The target is a bacterial antibiotic biosynthesis monooxygenase.

Target sequence: MIWRRRKEMVAVVAKIRVQEGKMEEALKSMRAFLPHVAQEEGTLLYTVNRDPSDPNLMVVIERYRDHAAFQAHASSPQMAEFFGKAQSFIAAPPELMLLEEIASA

Starting nanobody, numbered sequentially along the chain: QVQLQESGGGLVQAGGSLRLSCAKSGRNLINEVTGWFRQAPGKEREFVAAIEWDGDGPNYADSVKGRFTILRDKGMNTAYLQMNSLEPEDTAVYYCAAILLDTSKGTLELFWGQGTQVTVSS

Predicted starting complex, target first:
């Protein structure tokens, strides 16, 4: 049943609009959060990216073993701490695409 | 819309206890976390405690571990912060926070209550 497990895998693209002049603060805060994310059992990929053509856009690309793993990440106390602090540097609520991974190489 | 109302704050002597409540109303609370933050005069708002909506695995700031307990009553859409062994350094406005994914907008939202004052006298 290997392919049924892959149908349950969740991918996320999170777009975080950062306030002008605050990208360094945002990166510092994200780097402080990443050690916790690295310890999450069901988080398979968590990359923090910036758009070279848009200096205020941070994009997080994420993969989770299943929906429950995504919920564990999103509802963790460390996520709550990070997101509460992030209110000082984000310009708008982050936009999330919550995706079902249907195939991979 | 999610709305949060804190209650239970007040004046208490050092070593005393208080229980804060956070009542939630509005949208379905599934897939969210409930947290408490506090802000002392002249300081930035800091994390105190959080608990998953399903009630497992609370986490605490190091400064309150062993003294504070966060609880949720799923049936009443209410979270509690039991604060024991209070110290003057716990004096702050305490805010309830809720984080949810708004699937209609595709956004991660944070909602704050208005805050409740806790004052711990020595």
């Amino acid at each position: 049943m290997i392919w049924r497990r892959r149908k349950e895998m969740v991918a996320v693209v999170a777009k975080i609009r950062v306030q002008e002049g605050k990208m360094e603060e945002a990166l510092k805060s994200m780097r402080a959060f990443l050690p916790h994310v690295a310890q999450e059992e069901g988080t398979l990929l968590y990359t923090v990216n910036r758009d070279p053509s848009d200096p205020n856009l941070m994009v997080v690309i994420e993969r989770y073993r299943d929906h429950a793993a995504f919920q564990a990440h999103a509802s963790s106390p460390q996520m709550a701490e990070f997101f509460g602090k992030a209110q000082s540097f984000i310009a708008a609520p982050p936009e999330l695409m919550l995706l079902e991974e249907i195939a991979s190489a | 819309q999610v709305q949060l109302q804190e209650s239970g704050g007040g004046l208490v002597q050092a070593g005393g206890s208080l229980r804060l409540s956070c009542a939630k109303s509005g949208r379905n609370l599934i897939n969210e976390v409930t947290g408490w933050f506090r802000q002392a005069p002249g300081k930035e708002r800091e994390f105190v405690a959080a608990i998953e909506w399903d009630g497992d695995g609370p986490n605490y700031a190091d400064s309150v571990k062993g003294r504070f307990t966060i609880l949720r009553d799923k049936g009443m859409n209410t979270a509690y912060l039991q604060m024991n062994s209070l110290e003057p350094e716990d004096t702050a406005v305490y805010y309830c926070a809720a984080i949810l994914l708004d699937t209609s907008k595709g956004t991660l939202e944070l909602f704050w209550g208005q805050g409740t004052q806790v004052t711990v006298s020595s």

All structures and outcomes here come from computation, and none has been measured.

The first candidate, P58->T in the binder's CDR2, is predicted to enhance affinity over the starting design. P58 has no steady contact with the target, and T58 only grazes target P77 and Q78. Elsewhere, binder V33 gains packing with target A80, E52 with P77 and L108 with M79, while T107 loses its packing with P93, P94 and E95. Removing the rigid proline may let the binder settle differently against the target's helices. The edit is kept, and this design becomes the running best.

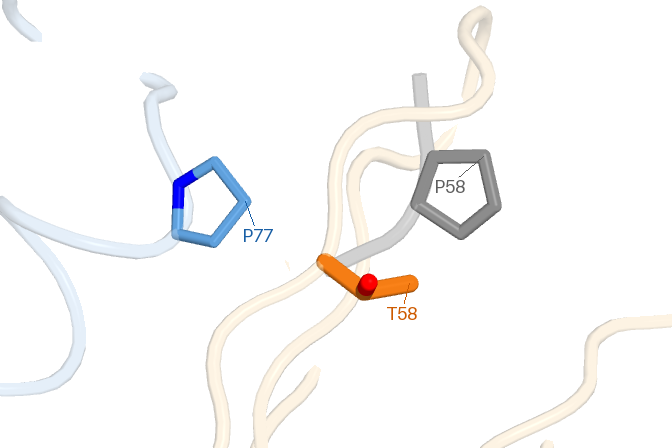
P58->T beside target P77, with the old side chain in gray, the new one in orange and target residues in blue. Each close-up shows one of several predicted models, with close polar atoms joined by dashes; the discussion ignores those that don't recur across predictions.

With E52->S in CDR2, predicted binding is up against the running best. Both side chains lie against target P77, so the contacts do not explain the gain. A small, neutral serine may be easier to fit beside a proline ring than a long glutamate, whose charge is costly to shield from water. S52 is carried forward.

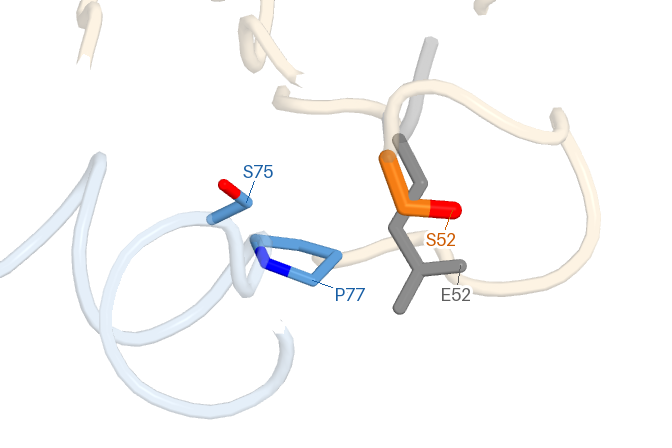
E52->S with target S75 and P77.

When N31->P is introduced into CDR1, modelled binding declines sharply. N31 rests against target Q71, and its backbone hydrogen-bonds to S75. The variant docks in a different pose, with the backbone of P31 bonding to target R4 instead. Proline lacks a backbone NH and restricts the loop's shape, either of which could upset the original arrangement. The edit is dropped.

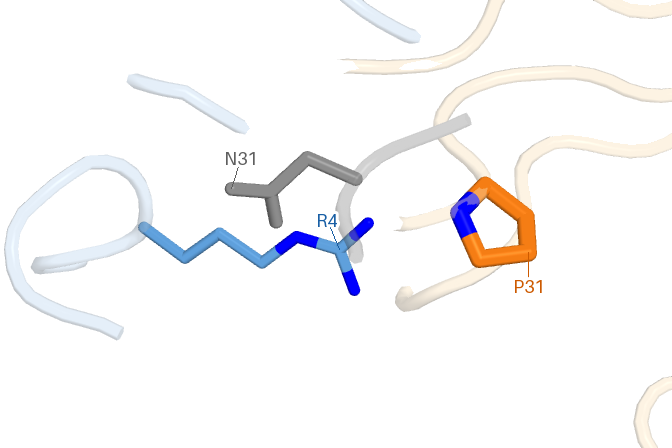
N31->P with target R4, the old binder laid onto the new pose.

The N31->L variant has a predicted affinity similar to that of the running best. Leucine gives up the backbone bond to target S75 but spreads its nonpolar surface over F70, Q71 and A74. Binder T107 gains packing with target P93 and E95, and L108 gains a backbone bond to P94. Meanwhile, binder S52, L101 and L108 lose their packing with P77, A74 and M79, respectively. The gains and losses appear to cancel, and N31 stays.

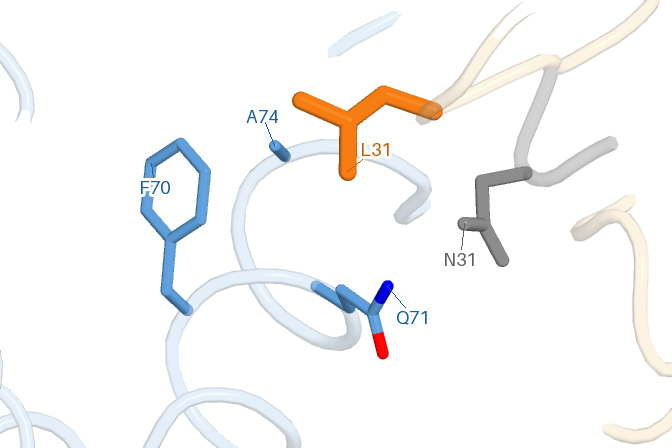
N31->L with target F70, Q71 and A74, the old binder laid onto the new pose.

G106->Q in CDR3 is predicted to preserve affinity. G106 only brushes L96 and L98 on a target strand, whereas Q106 forms a backbone-to-backbone hydrogen bond with L96. Binder T107 gains packing with target P94 and E95, and L108 bonds to the P94 backbone. However, the bond from binder N31 to S75 is lost, as is the packing of L101 with A74 and of L108 with M79. The binder seems to trade helix contact for strand contact, and the running best is unchanged.

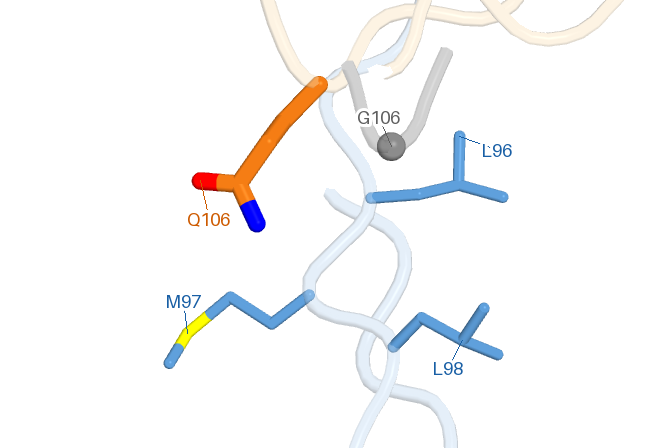
G106->Q with target L96, M97 and L98.

With L110->N in CDR3, predicted binding is far down. L110 lies against F83 and Q87 on a target helix, and the variant yields no reliable docked structure. A shorter, polar asparagine is probably a poor substitute for leucine against an aromatic ring. The edit is dropped.

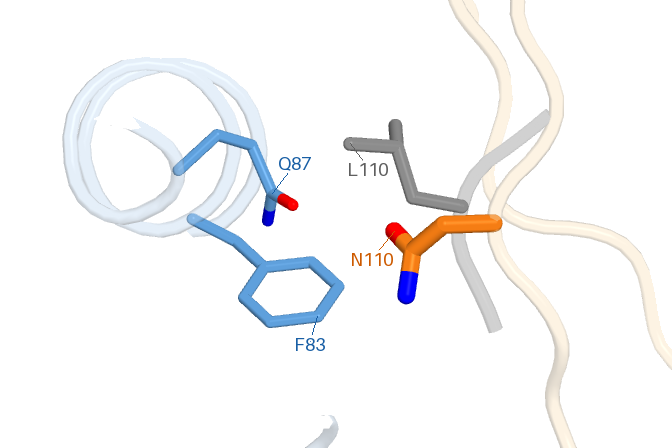
L110->N with target F83 and Q87, the variant laid onto the earlier design's pose.

When L110->K is introduced, modelled binding also declines steeply, and again the binder cannot be placed with confidence. Lysine has a long aliphatic stem, but it is unbranched and ends in a charge. Together, the two substitutions suggest that the patch at target F83 needs a nonpolar partner. L110 stays.

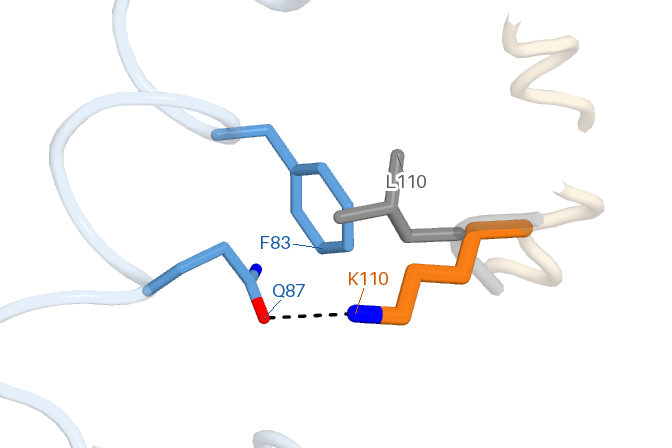
L110->K with target F83 and Q87.

The T58->V variant in CDR2 is predicted to bind about as well as the running best. Valine has nearly the shape of threonine and makes the same glancing contact with target P77 and Q78. The hydroxyl therefore seems dispensable, which fits the idea that the earlier gain came from replacing proline. T58 is retained.

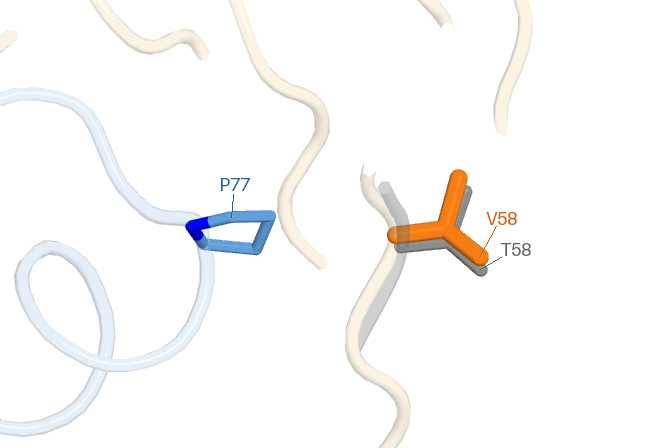
T58->V with target P77.

L108->M in CDR3 is predicted to enhance affinity. Both residues nestle against target M79 and F83, so the gain comes without a new partner. Methionine is longer and more flexible than leucine and may mould itself better to this hydrophobic patch. M108 joins T58 and S52 in the running best.

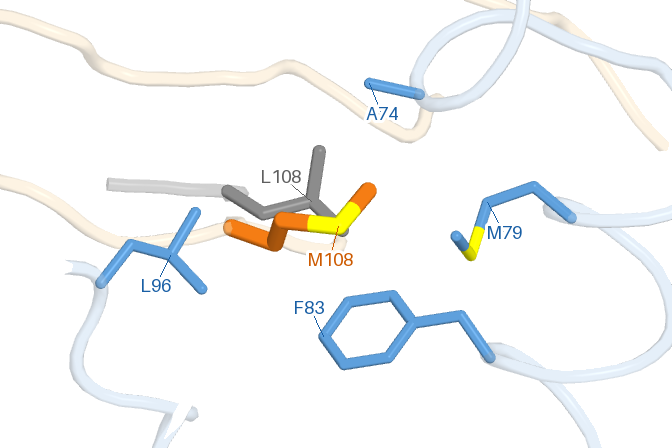
L108->M with target A74, M79, F83 and L96.

With I51->A in CDR2, predicted binding is down. Either residue makes only marginal contact with target P77, but in the variant the neighbouring binder S52 loses its packing there. Position 51 usually points into a nanobody's core, so the larger isoleucine may brace CDR2 from behind. The edit is dropped.

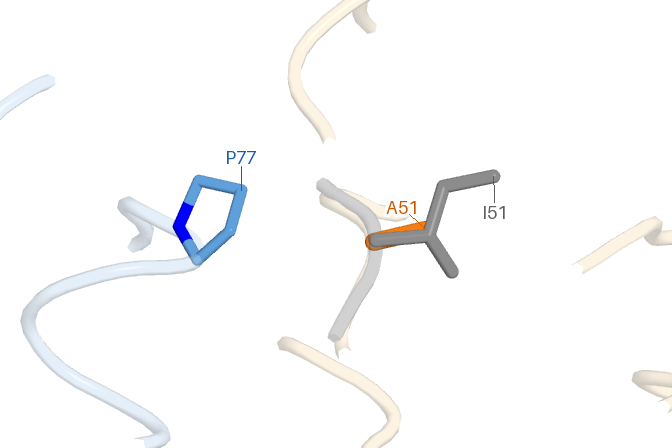
I51->A with target P77.

When N59->S is introduced into CDR2, modelled binding declines substantially. N59 lies along target P77 and Q78 and hydrogen-bonds to E81. Serine keeps the P77 contact and a bond to E81 but no longer reaches Q78. The bond alone seems insufficient, although the lost contact is modest for so large a drop. N59 stays.

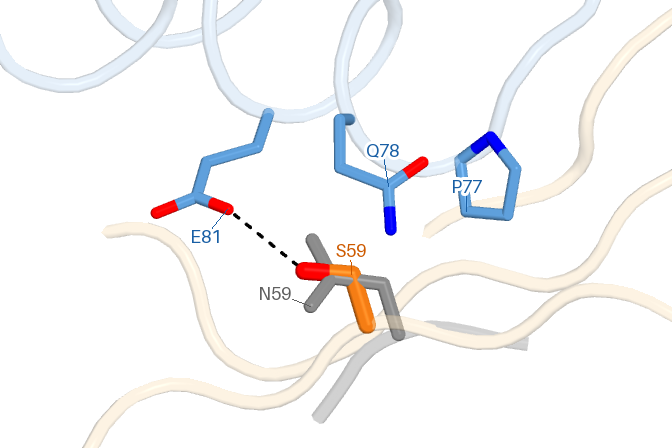
N59->S with target P77, Q78 and E81.

The T107->V variant in CDR3 has a predicted affinity close to that of the running best. T107 hydrogen-bonds to the backbone of target P94, while valine, with no hydroxyl, just skims L96. Binder T103 also loses its packing with target L98, and G106 loses the backbone bond to L96 that it makes in the running best. That these losses cost so little suggests some tolerance along the strand. The edit is not adopted.

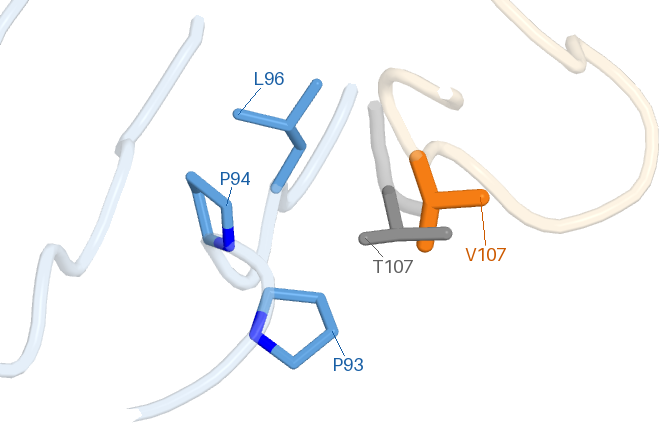
T107->V with target P93, P94 and L96.

N59->D is predicted to reduce affinity. Aspartate matches asparagine in size and keeps the packing with target P77 and Q78, but the hydrogen bond to E81 gives way to two negative charges close together. Taken with the serine variant, this suggests that position 59 needs both the reach of asparagine and its neutral hydrogen-bond donor. The edit is dropped.

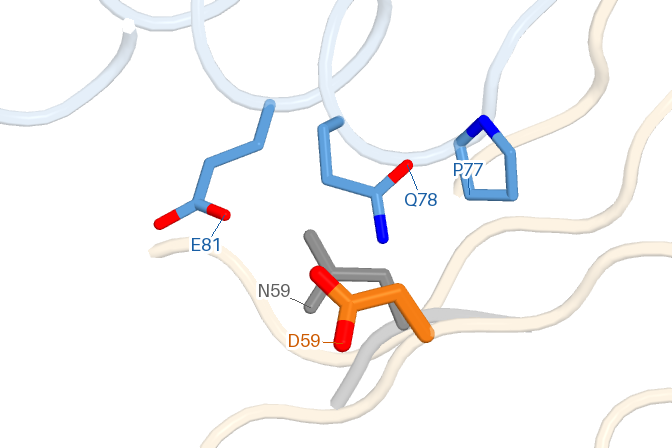
N59->D with target P77, Q78 and E81.

With G57->D in CDR2, predicted binding is flat. Glycine hardly meets target P77, while aspartate sits against it. A carboxylate has little to offer a nonpolar ring, which may be why the added contact brings no benefit. G57 stays.

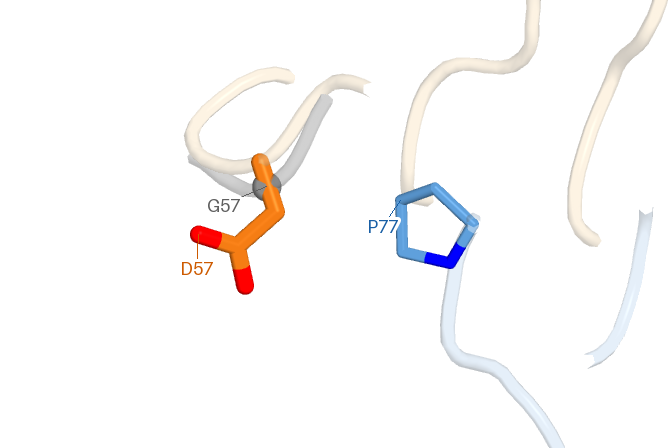
G57->D with target P77.

When G106->Q is introduced again, now into a running best that carries M108, modelled binding improves. This time glycine and glutamine both make the backbone bond to target L96, so the contacts offer no explanation. Glutamine has less backbone freedom and may steady CDR3 against the strand. The same edit was neutral alongside L108, so any benefit appears to depend on context. Q106 is carried forward.

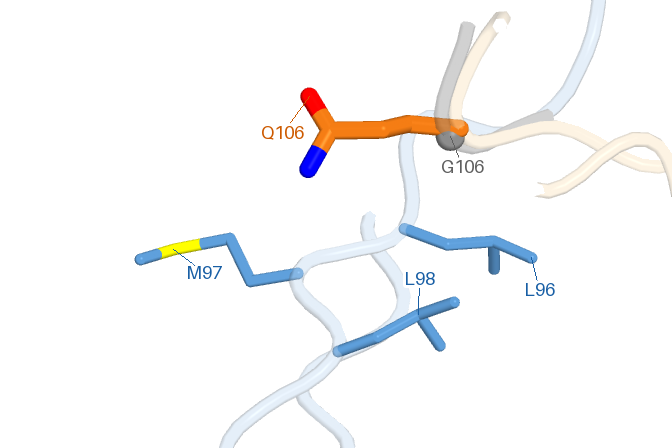
G106->Q with target L96, M97 and L98.

The D54->S variant in CDR2 is predicted to bind much like the running best. Neither residue has a lasting contact with the target, so removing this charge probably makes little difference to the interface. D54 is retained.

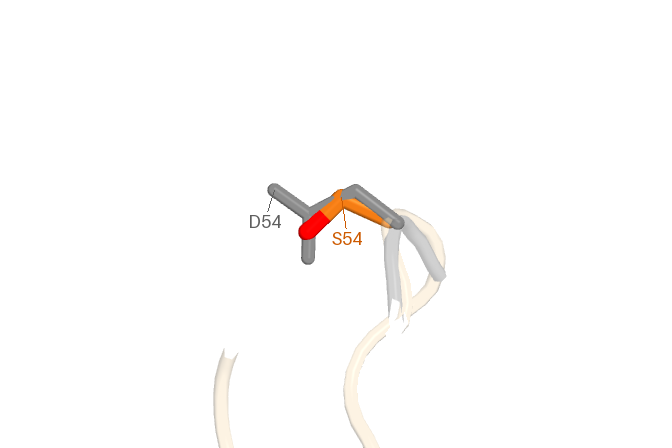
D54->S, with no target residue close enough to be drawn.

N31->L, tried now alongside M108 and Q106, is predicted to reduce affinity. Leucine again loses the backbone bond to target S75, and it contacts F70 and Q71 but not A74. Binder T107 swaps its hydrogen bond to target P94 for packing with P93, P94 and E95, while binder L101 and T103 come away from A74 and L98. The trade that broke even earlier seems to cost more in this background. N31 stays.

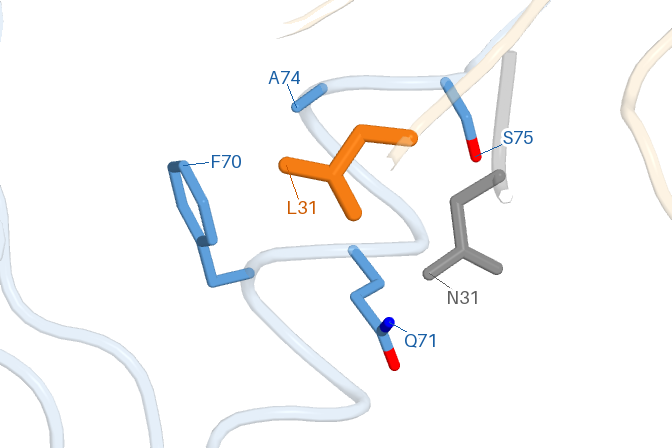
N31->L with target F70, Q71, A74 and S75, the old binder laid onto the new pose.

With E109->L in CDR3, predicted binding is far down. E109 only grazes target F83, yet the variant has no dependable docked pose. So light a contact does not account for the result. The glutamate may help shape the loop, or keep it correctly oriented by facing water between the hydrophobic M108 and L110. The edit is dropped.

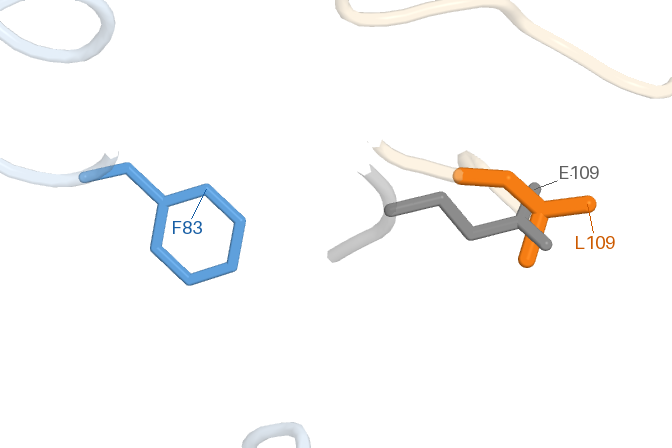
E109->L with target F83, the variant laid onto the earlier design's pose.

The best design overall carries E52->S, P58->T, G106->Q and L108->M. It is predicted to bind far better than the starting nanobody, and its interface is modelled with confidence.

Final sequence: QVQLQESGGGLVQAGGSLRLSCAKSGRNLINEVTGWFRQAPGKEREFVAAISWDGDGTNYADSVKGRFTILRDKGMNTAYLQMNSLEPEDTAVYYCAAILLDTSKQTMELFWGQGTQVTVSS

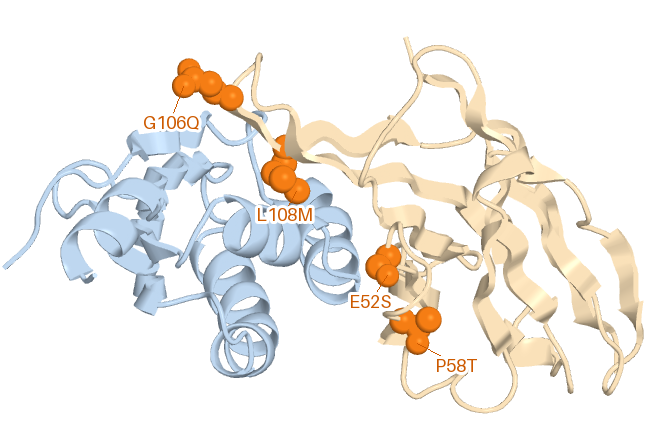
The whole final complex, with the target in pale blue, the binder in pale orange and the side chains that differ from the start as orange spheres.

The predictions favor a binder that covers the target's helical face with nonpolar CDR3 side chains. Binder I99, M108 and L110 gather around target F83, with M108 also reaching A74 and M79, and L101 covers F70 and A74. Methionine is preferred to leucine at 108, and leucine to asparagine or lysine at 110. Binder V33 and framework F37 and F47 extend the coverage, though they, like I99 and L101, were never varied. Along the target's strand, binder Q106 pairs with the L96 backbone and is favored once M108 is present, while 107 accepts threonine or valine.

Around target P77, the predictions favor a small, neutral serine at binder 52, threonine or valine in place of proline at 58, and isoleucine as support at 51. Binder 59 does best as asparagine, which spans target P77 and Q78 and bonds to E81. Asparagine is also the safest choice at binder 31, beside target Q71 and S75. Binder 54 and 57 tolerate the edits tried. The changes to avoid are proline at 31, a shorter or acidic side chain at 59, a polar or charged one at 110, and trimming I51 or replacing E109 with leucine, even though those two residues have little direct contact with the target.